Scientist: The target is a phage tail assembly protein from Gammaproteobacteria: MSSIEVELQHPISIDGAQVKILRLRRPKVRDMLGVEQGARSDAEKEIQLFANLCEVTPEQLLDLDMADYAKLQKAYQDFLS

The starting antibody Fv, with heavy (HC) and light (LC) chains each numbered sequentially, is: VH: EVKLLESGPGLVQPSQTLSLTCTVSGFSLDEYNVSWVRQPPGKGLEWIAAITPVGDKNYNSALKSRLSINRDTSKSQVFLKMNSLQTEDTAIYFCTRFTQKEKRDYWGPGTMVTVSS VL: DIQMTQSPPSLSASLGDKVTITCQASQDIRKYVAWYQQKPGKAPRQLIRYTSELALGTPSRFSGSGSGRDFSFSISNVASEDIASYYCLQYKNFRTFGAGTKLEIK

Predicted complex (target, then binder):
């Protein structure tokens, strides 16, 4: 499975488009390396990682409802198992 | 190399349906939002429709009842249909790709559509 | 729907001037504003996005600022190649262009 589609209970706007589904691609080691820079907190690193995997910016991901963010965390964990 | 190229009928009569095609290359429609923007001669830009990577459709609310956007991802084509054309729909029609996550956007050269008897 | 009120509609400047164009959104759009330059017969060119971030290839004499509802775009040291129409774009919810500003050099 190369990606998981995550349905949002609370849609957000990405680049002006109303988005009901975020597509989270399967993470690779290169994705983890890409978020190692700077003095970021663990939360900021996770947000940057998910933004990269969803092909959006971290700022756009900050508009998510926390319940929908939890769905992204679940989808990510499913790839690791 | 990312490219977008519009094609359309040029001249159309009022009340007919406009059919436009945007052919893209250098990227997958499964990865990028593509929009249609029009510009009447001598006037400003108007965004009219978009289709998302997952196939969700977005329309300008003033035009929504007349618009249909679709795609064929295997042919790298996005289609726009607009019903019940009027002379006010005369414009250059552009397709465009913009995402904030990248450092620039991309536009086609546009195609002129003239609605005239 | 989000409206973008752009002013002025036209603007005349001397070479080397600083010019400023404004857009006001009908509701809070945070920083989701882009600015476009368009020369006659050409597709628009994005100069700025996310209020102040320069798009690839944009000269540093172009700048943007603002947040919420009030946004500004400036050209420092105006040059003859800057003769064009300029448009703001909100992309917080759908997309809305401002009406445009035509820049002329006197």
């Amino acid at each position: 499975m190369s990606s998981i589609e995550v349905e949002l209970q609370h849609p957000i706007s990405i680049d002006g488009a109303q988005v009901k589904i975020l597509r989270l691609r399967r993470p690779k080691v290169r994705d983890m390396l890409g978020v190692e820079q700077g003095a970021r907190s663990d939360a900021e690193k996770e947000i940057q990682l998910f933004a990269n995997l969803c092909e959006v910016t971290p700022e756009q991901l900050l508009d998510l409802d926390m319940a929908d963010y939890a769905k992204l965390q679940k989808a990510y964990q499913d790839f690791l198992s | 190399e990312v490219k977008l190229l519009e094609s359309g009928p040029g001249l159309v009569q009022p009340s007919q349906t406009l059919s436009l095609t945007c052919t893209v290359s250098g990227f997958s429609l499964d990865e990028y939002n593509v929009s249609w923007v029009r510009q009447p001669p001598g006037k400003g830009l108007e965004w009219i429709a978009a289709i998302t990577p997952v196939g969700d459709k977005n329309y300008n609310s003033a035009l929504k009842s007349r618009l249909s956007i679709n795609r064929d991802t295997s042919k790298s084509q996005v289609f726009l249909k607009m019903n019940s054309l009027q002379t006010e729909d005369t414009a250059i029609y552009f397709c465009t790709r913009f995402t904030q996550k990248e450092k620039r956007d991309y536009w086609g050269p546009g195609t002129m559509v003239t609605v005239s008897s | 729907d989000i409206q973008m009120t752009q002013s002025p509609p036209s603007l005349s400047a001397s070479l080397g001037d600083k010019v400023t164009i404004t857009c006001q959104a009908s509701q809070d759009i945070r920083k989701y504003v882009a600015w476009y330059q368009q020369k006659p017969g050409k597709a628009p060119r994005q100069l700025i996005r996310y209020t102040s971030e320069l798009a690839l290839g944009t000269p540093s004499r172009f700048s943007g600022s603002g947040s919420g509802r009030d946004f500004s775009f400036s050209i420092s040291n105006v040059a003859s190649e800057d003769i064009a129409s300029y448009y703001c774009l909100q992309y917080k919810n759908f997309r809305t262009f401002g009406a445009g500003t035509k820049l002329e050099i006197k």

Colleague: Every structure here, and every gain, loss or tie, is a computational estimate rather than a measurement.

Scientist: If we put arginine in place of HC Thr99 and methionine in place of LC Arg95, would binding suffer?

Colleague: No, predicted binding improves. Both old side chains hydrogen-bond to target Asp15. Now HC Arg99 forms a salt bridge with target Glu55, and LC Met95 rests against target Gly16, whose exposed backbone may suit a flexible, nonpolar neighbor. Either swap could be responsible, and both enter the parent sequence.

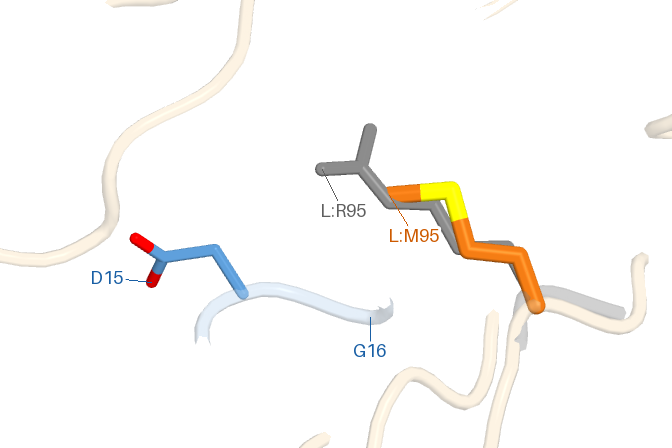
Methionine in place of LC Arg95 near target Asp15 and Gly16, with the old side chain gray, the new one orange and target residues blue. Here and below, any dashes link polar atoms that lie close in one sampled model; some don't hold up in repeat predictions, and the text doesn't count them.

Scientist: Is binding impaired by glutamine in place of HC Asn33, phenylalanine in place of HC Val54 and aspartate in place of HC Gly55?

Colleague: Not at all; it's predicted to be enhanced. The longer HC Gln33 hydrogen-bonds to the target backbone at Asp15 as well as Ile14. HC Phe54 covers target Glu5, Ile21 and Arg23, where valine meets only Ile21. HC residue 55 has no lasting contact either way. The wider reach plausibly helps, and all three swaps carry forward.

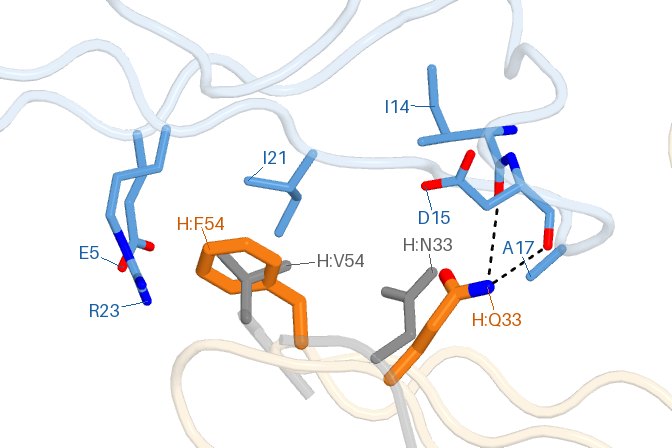
Phenylalanine in place of HC Val54 and glutamine in place of HC Asn33, with target Glu5, Ile14, Asp15, Ile21 and Arg23.

Scientist: Is weaker binding predicted with asparagine in place of HC Asp30, tyrosine in place of HC Phe54 and arginine in place of HC Asp56?

Colleague: No, comparable binding is expected, so the parent sequence stays. HC Asn30 keeps the backbone hydrogen bond to target Arg23, and HC Tyr54 adds hydrogen bonds to target Glu5 and Arg23. HC Arg56 lies along target Pro11, Val19 and Lys20 but loses aspartate's bond to the Lys20 backbone. Gains and losses may cancel.

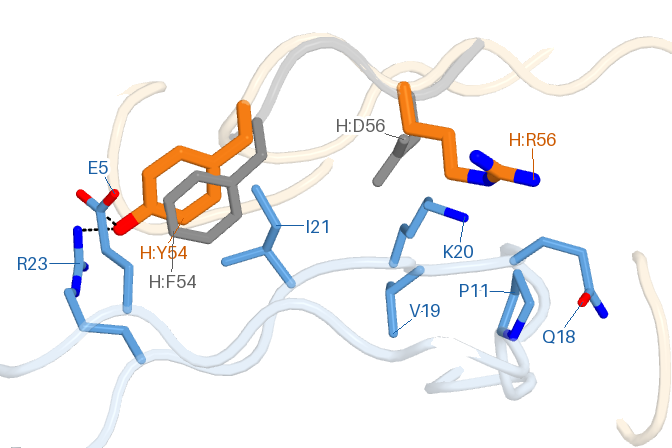
Tyrosine in place of HC Phe54 and arginine in place of HC Asp56, with target Glu5, Pro11, Val19, Lys20 and Arg23.

Scientist: With isoleucine in place of HC Thr52, tryptophan in place of HC Asp56 and lysine in place of LC Tyr50, would binding suffer?

Colleague: Yes, in the model it would, so none is kept. HC Ile52 settles against target Ala17, which threonine only grazes. HC Trp56 bonds to the target backbone at Gln18 instead of Lys20, and LC Lys50 trades tyrosine's packing against target Glu59 for a salt bridge. Contacts from HC Asn58 to target Gln18 and LC Tyr32 to target Gln60 recede, perhaps outweighing the new ones.

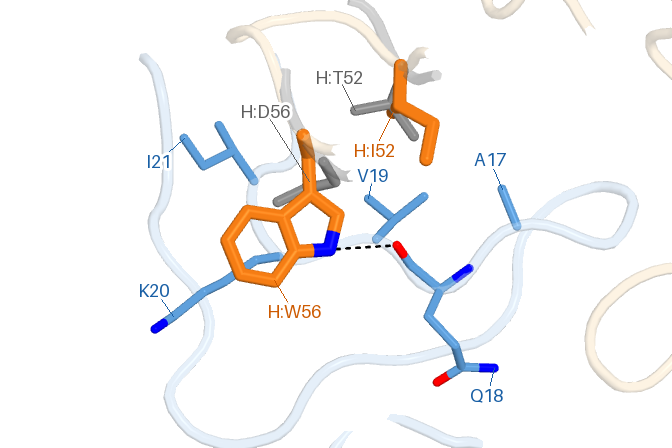
Tryptophan in place of HC Asp56 and isoleucine in place of HC Thr52, with target Ala17, Gln18 and Lys20.

Scientist: Is binding impaired by tryptophan in place of HC Phe54, asparagine in place of LC Tyr32 and tyrosine in place of LC Met95?

Colleague: Yes, by prediction, and the swaps are dropped. HC Trp54 shifts from target Glu5 toward Val19. The smaller LC Asn32 loses tyrosine's contact with target Gln60 and only brushes Glu59. LC Tyr95 adds a hydrogen bond to the target's Asp15 backbone, and LC Lys92 pairs with target Asp63, yet these don't make up the difference. No single culprit is clear.

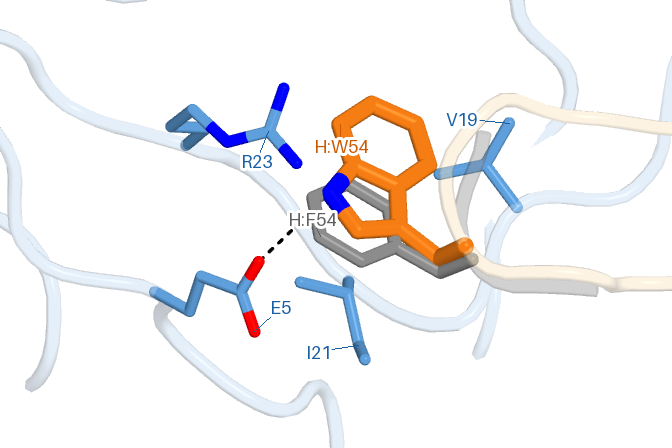
Tryptophan in place of HC Phe54, with target Glu5, Val19, Ile21 and Arg23.

Scientist: Would weaker binding be expected with alanine in place of HC Phe54, threonine in place of HC Arg99 and glutamine in place of HC Arg104?

Colleague: No, similar binding is expected, and the parent sequence stands. HC Ala54 touches only target Ile21, but HC Asp30 gains a salt bridge to target Arg23, possibly compensating. HC Thr99 hydrogen-bonds to target Asp15, whereas the arginine in this parent only skims Asp15 and Glu55. HC residue 104 makes no regular contact. So neither HC Phe54 nor HC Arg99 looks indispensable.

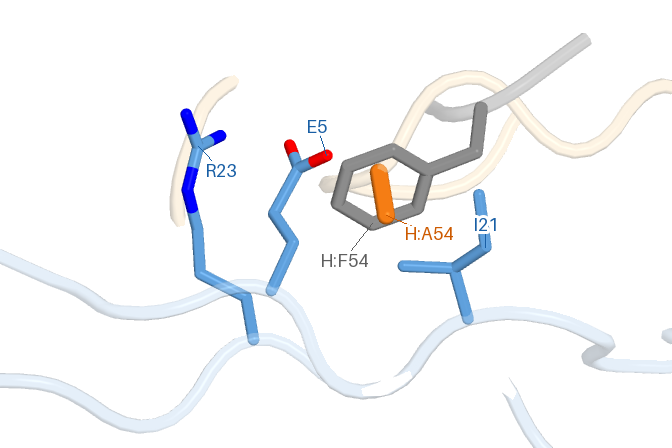
Alanine in place of HC Phe54, with target Glu5, Ile21 and Arg23.

Scientist: If phenylalanine went in place of LC Tyr91, would binding suffer?

Colleague: No, it's predicted to hold steady, leaving the parent sequence unchanged. Contact with target Asp15 fades, but the backbone-to-backbone hydrogen bond with target Gly16 survives. The hydroxyl seems dispensable.

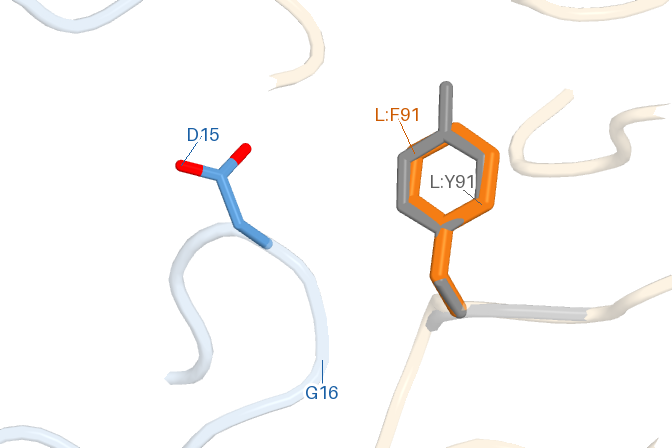
Phenylalanine in place of LC Tyr91, with target Asp15 and Gly16.

Scientist: Is binding impaired by tryptophan in place of HC Asp56 and tyrosine in place of HC Asn58?

Colleague: Yes, computed binding falls, and we keep neither. HC Trp56 spreads over target Val19, Lys20 and Ile21 without the bond to the Lys20 backbone. HC Tyr58 still bonds to the target's Gln18 backbone but fits less closely against that residue. Despite gains elsewhere, LC Phe94 and LC Met95 lose packing against target Gln18 and Gly16. Bulky rings may unsettle this stretch, though tryptophan isn't tested alone.

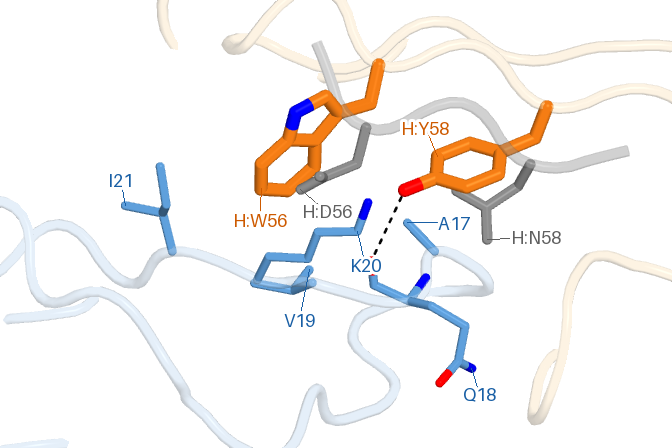
Tryptophan in place of HC Asp56 and tyrosine in place of HC Asn58, with target Ala17 through Ile21.

Scientist: Would weaker binding be expected with aspartate in place of HC Arg99?

Colleague: Yes, weaker binding is predicted, so arginine stays. The swap puts a negative charge close to target Asp15, and LC Met95 loses contact with target Gly16. Since both arginine and threonine are tolerated here, repulsion is a likelier cause than the missing positive charge.

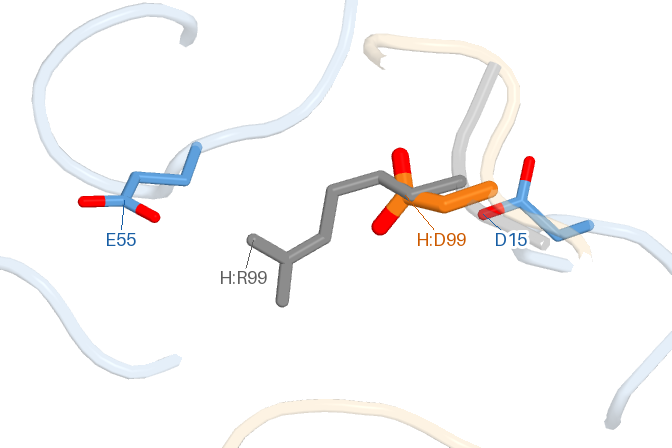
Aspartate in place of HC Arg99, with target Asp15 and Glu55.

Scientist: With histidine in place of HC Gln33 and arginine in place of HC Gln100, would binding suffer?

Colleague: Yes, predicted binding drops sharply, and both are discarded. HC His33 keeps the bond to the target's Ile14 backbone and touches Ala17, but loses the bond to Asp15. HC Arg100 retains glutamine's backbone bond to target Asp15. Such modest changes don't explain so large a drop, and either swap could be behind it.

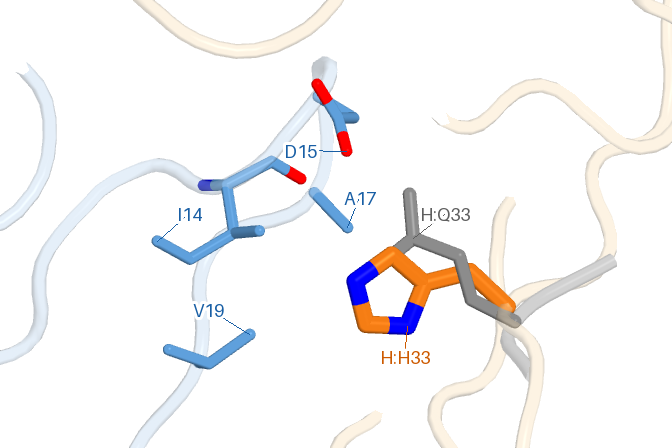
Histidine in place of HC Gln33, with target Ile14, Asp15 and Ala17.

Scientist: Is binding impaired by proline in place of HC Asp30, threonine in place of HC Asp56 and leucine in place of LC Phe94?

Colleague: No, it's preserved in the model, and the parent sequence remains. HC Pro30 and LC Leu94 keep their backbone bonds to target Arg23 and Gly16, respectively, which may explain the tolerance. The leucine gives up contact with target Gln18, and HC Thr56 touches target Lys20 without bonding to its backbone, at no evident net cost.

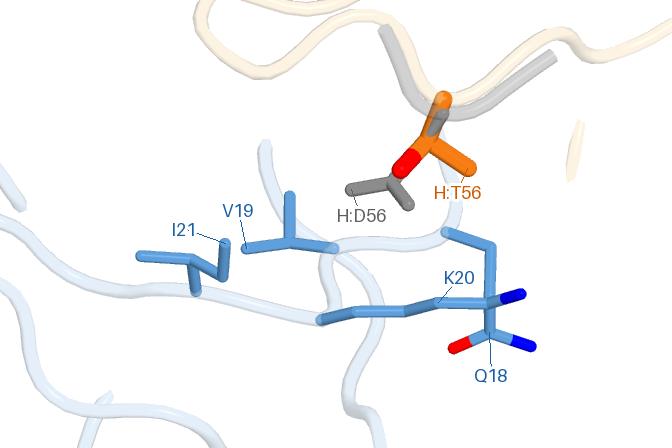
Threonine in place of HC Asp56, with target Gln18 through Ile21.

Scientist: Is weaker binding predicted with glutamate in place of HC Asp56?

Colleague: No, better binding is predicted, and this becomes the parent sequence. Glutamate keeps aspartate's contacts with target Lys20, while also lying against Val19 and hydrogen-bonding to the Ile21 backbone. The charge is unchanged, so the extra methylene probably helps by carrying the carboxylate farther along the target's backbone.

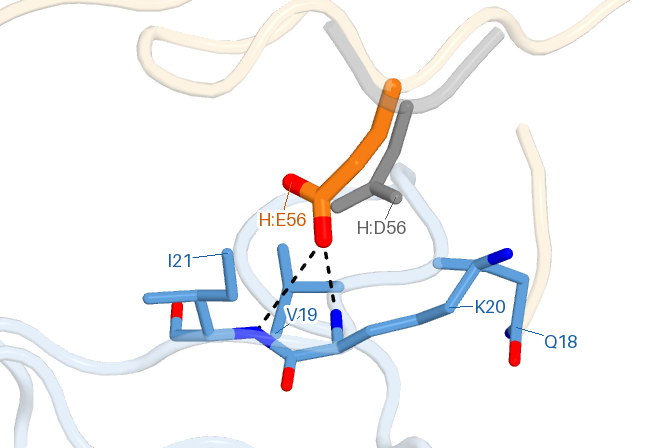
Glutamate in place of HC Asp56, with target Val19, Lys20 and Ile21.

Scientist: If glutamine went in place of HC Glu31, would binding suffer?

Colleague: No, it's expected to stay level, so the swap isn't adopted. Glutamine hydrogen-bonds to target Arg23, which glutamate hardly reaches. That bond may simply replace a loose attraction between opposite charges.

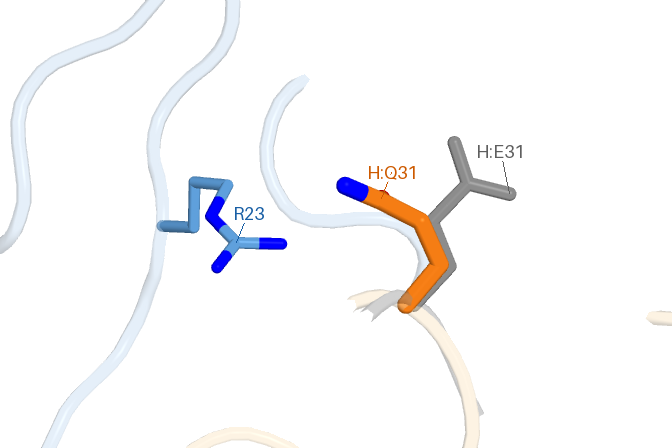
Glutamine in place of HC Glu31, with target Arg23.

Scientist: Is binding impaired by threonine in place of LC Tyr91?

Colleague: No, predicted binding is preserved, and tyrosine stays. Threonine loses the ring's contact with target Asp15, which HC Arg99 now touches, while the backbone bond to target Gly16 persists. As with phenylalanine, the main chain appears to do the work.

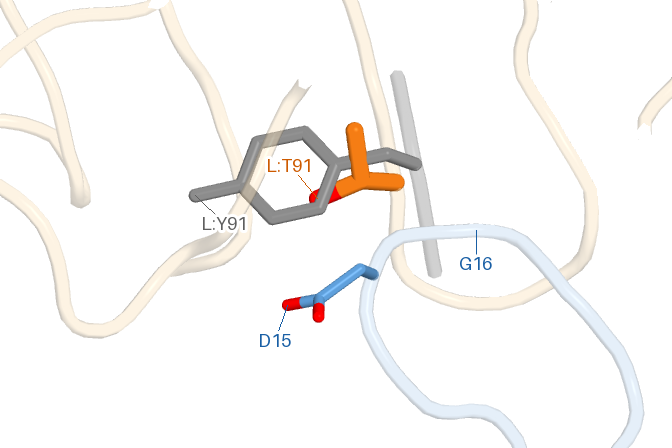
Threonine in place of LC Tyr91, with target Asp15 and Gly16.

Scientist: Would weaker binding be expected with leucine in place of HC Phe54 and isoleucine in place of HC Lys101?

Colleague: No, comparable binding is predicted, so neither is retained. HC Leu54 covers the same target residues as phenylalanine. HC Ile101 loses lysine's hydrogen bonds to target Asn52 and Val56 but lies against Glu55, Val56 and Thr57, while HC Arg99 forms a salt bridge to target Glu55. These may offset the lost bonds.

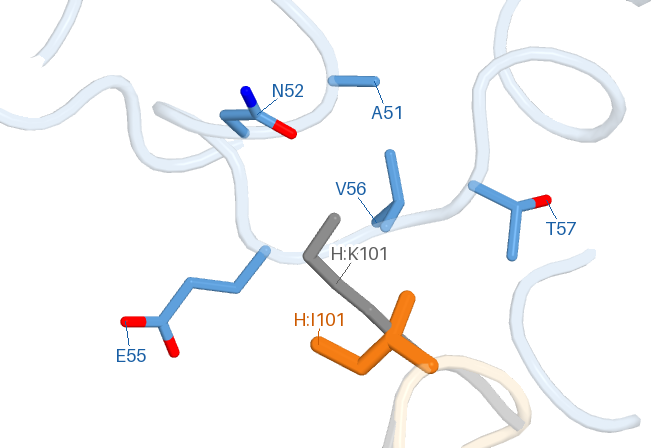
Isoleucine in place of HC Lys101, with target Asn52, Glu55, Val56 and Thr57.

Scientist: Which design is best overall?

Colleague: The one combining HC Gln33, Phe54, Asp55, Glu56 and Arg99 with LC Met95. It has a confidently modelled interface and is predicted to bind far better than the start: VH: EVKLLESGPGLVQPSQTLSLTCTVSGFSLDEYQVSWVRQPPGKGLEWIAAITPFDEKNYNSALKSRLSINRDTSKSQVFLKMNSLQTEDTAIYFCTRFRQKEKRDYWGPGTMVTVSS VL: DIQMTQSPPSLSASLGDKVTITCQASQDIRKYVAWYQQKPGKAPRQLIRYTSELALGTPSRFSGSGSGRDFSFSISNVASEDIASYYCLQYKNFMTFGAGTKLEIK

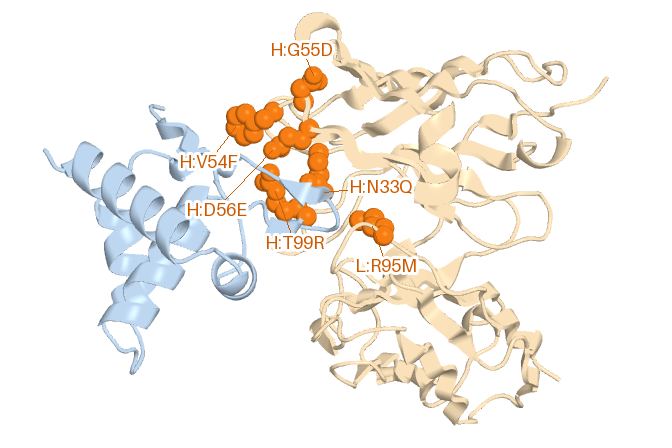
The final complex, with the target pale blue, the binder pale orange and side chains that differ from the start as orange spheres.

Scientist: What does this target want from a binder?

Colleague: The predictions favor hydrogen bonds to its backbone from Ser13 to Ile21. Glutamate at HC 56 has the clearest support, with glutamine at HC 33 and asparagine at HC 58 supplying further polar contacts. LC 91 and LC 94 hold target Gly16 through their main chains and tolerate other side chains, while LC Met95 adds nonpolar contact.

Toward the edges, phenylalanine or leucine at HC 54 covers target Ile21, though even alanine passes in one combination. HC 101 accepts lysine or isoleucine against target Glu55 and Val56. LC Arg30 pairs with target Asp63, and LC Tyr32 and Tyr50 meet target Gln60 and Glu59.

The predictions argue against a negative charge at HC 99, beside target Asp15, and against combining histidine at HC 33 with arginine at HC 100. More tentatively, they disfavor tryptophan at HC 54 or HC 56, which appears only alongside other swaps.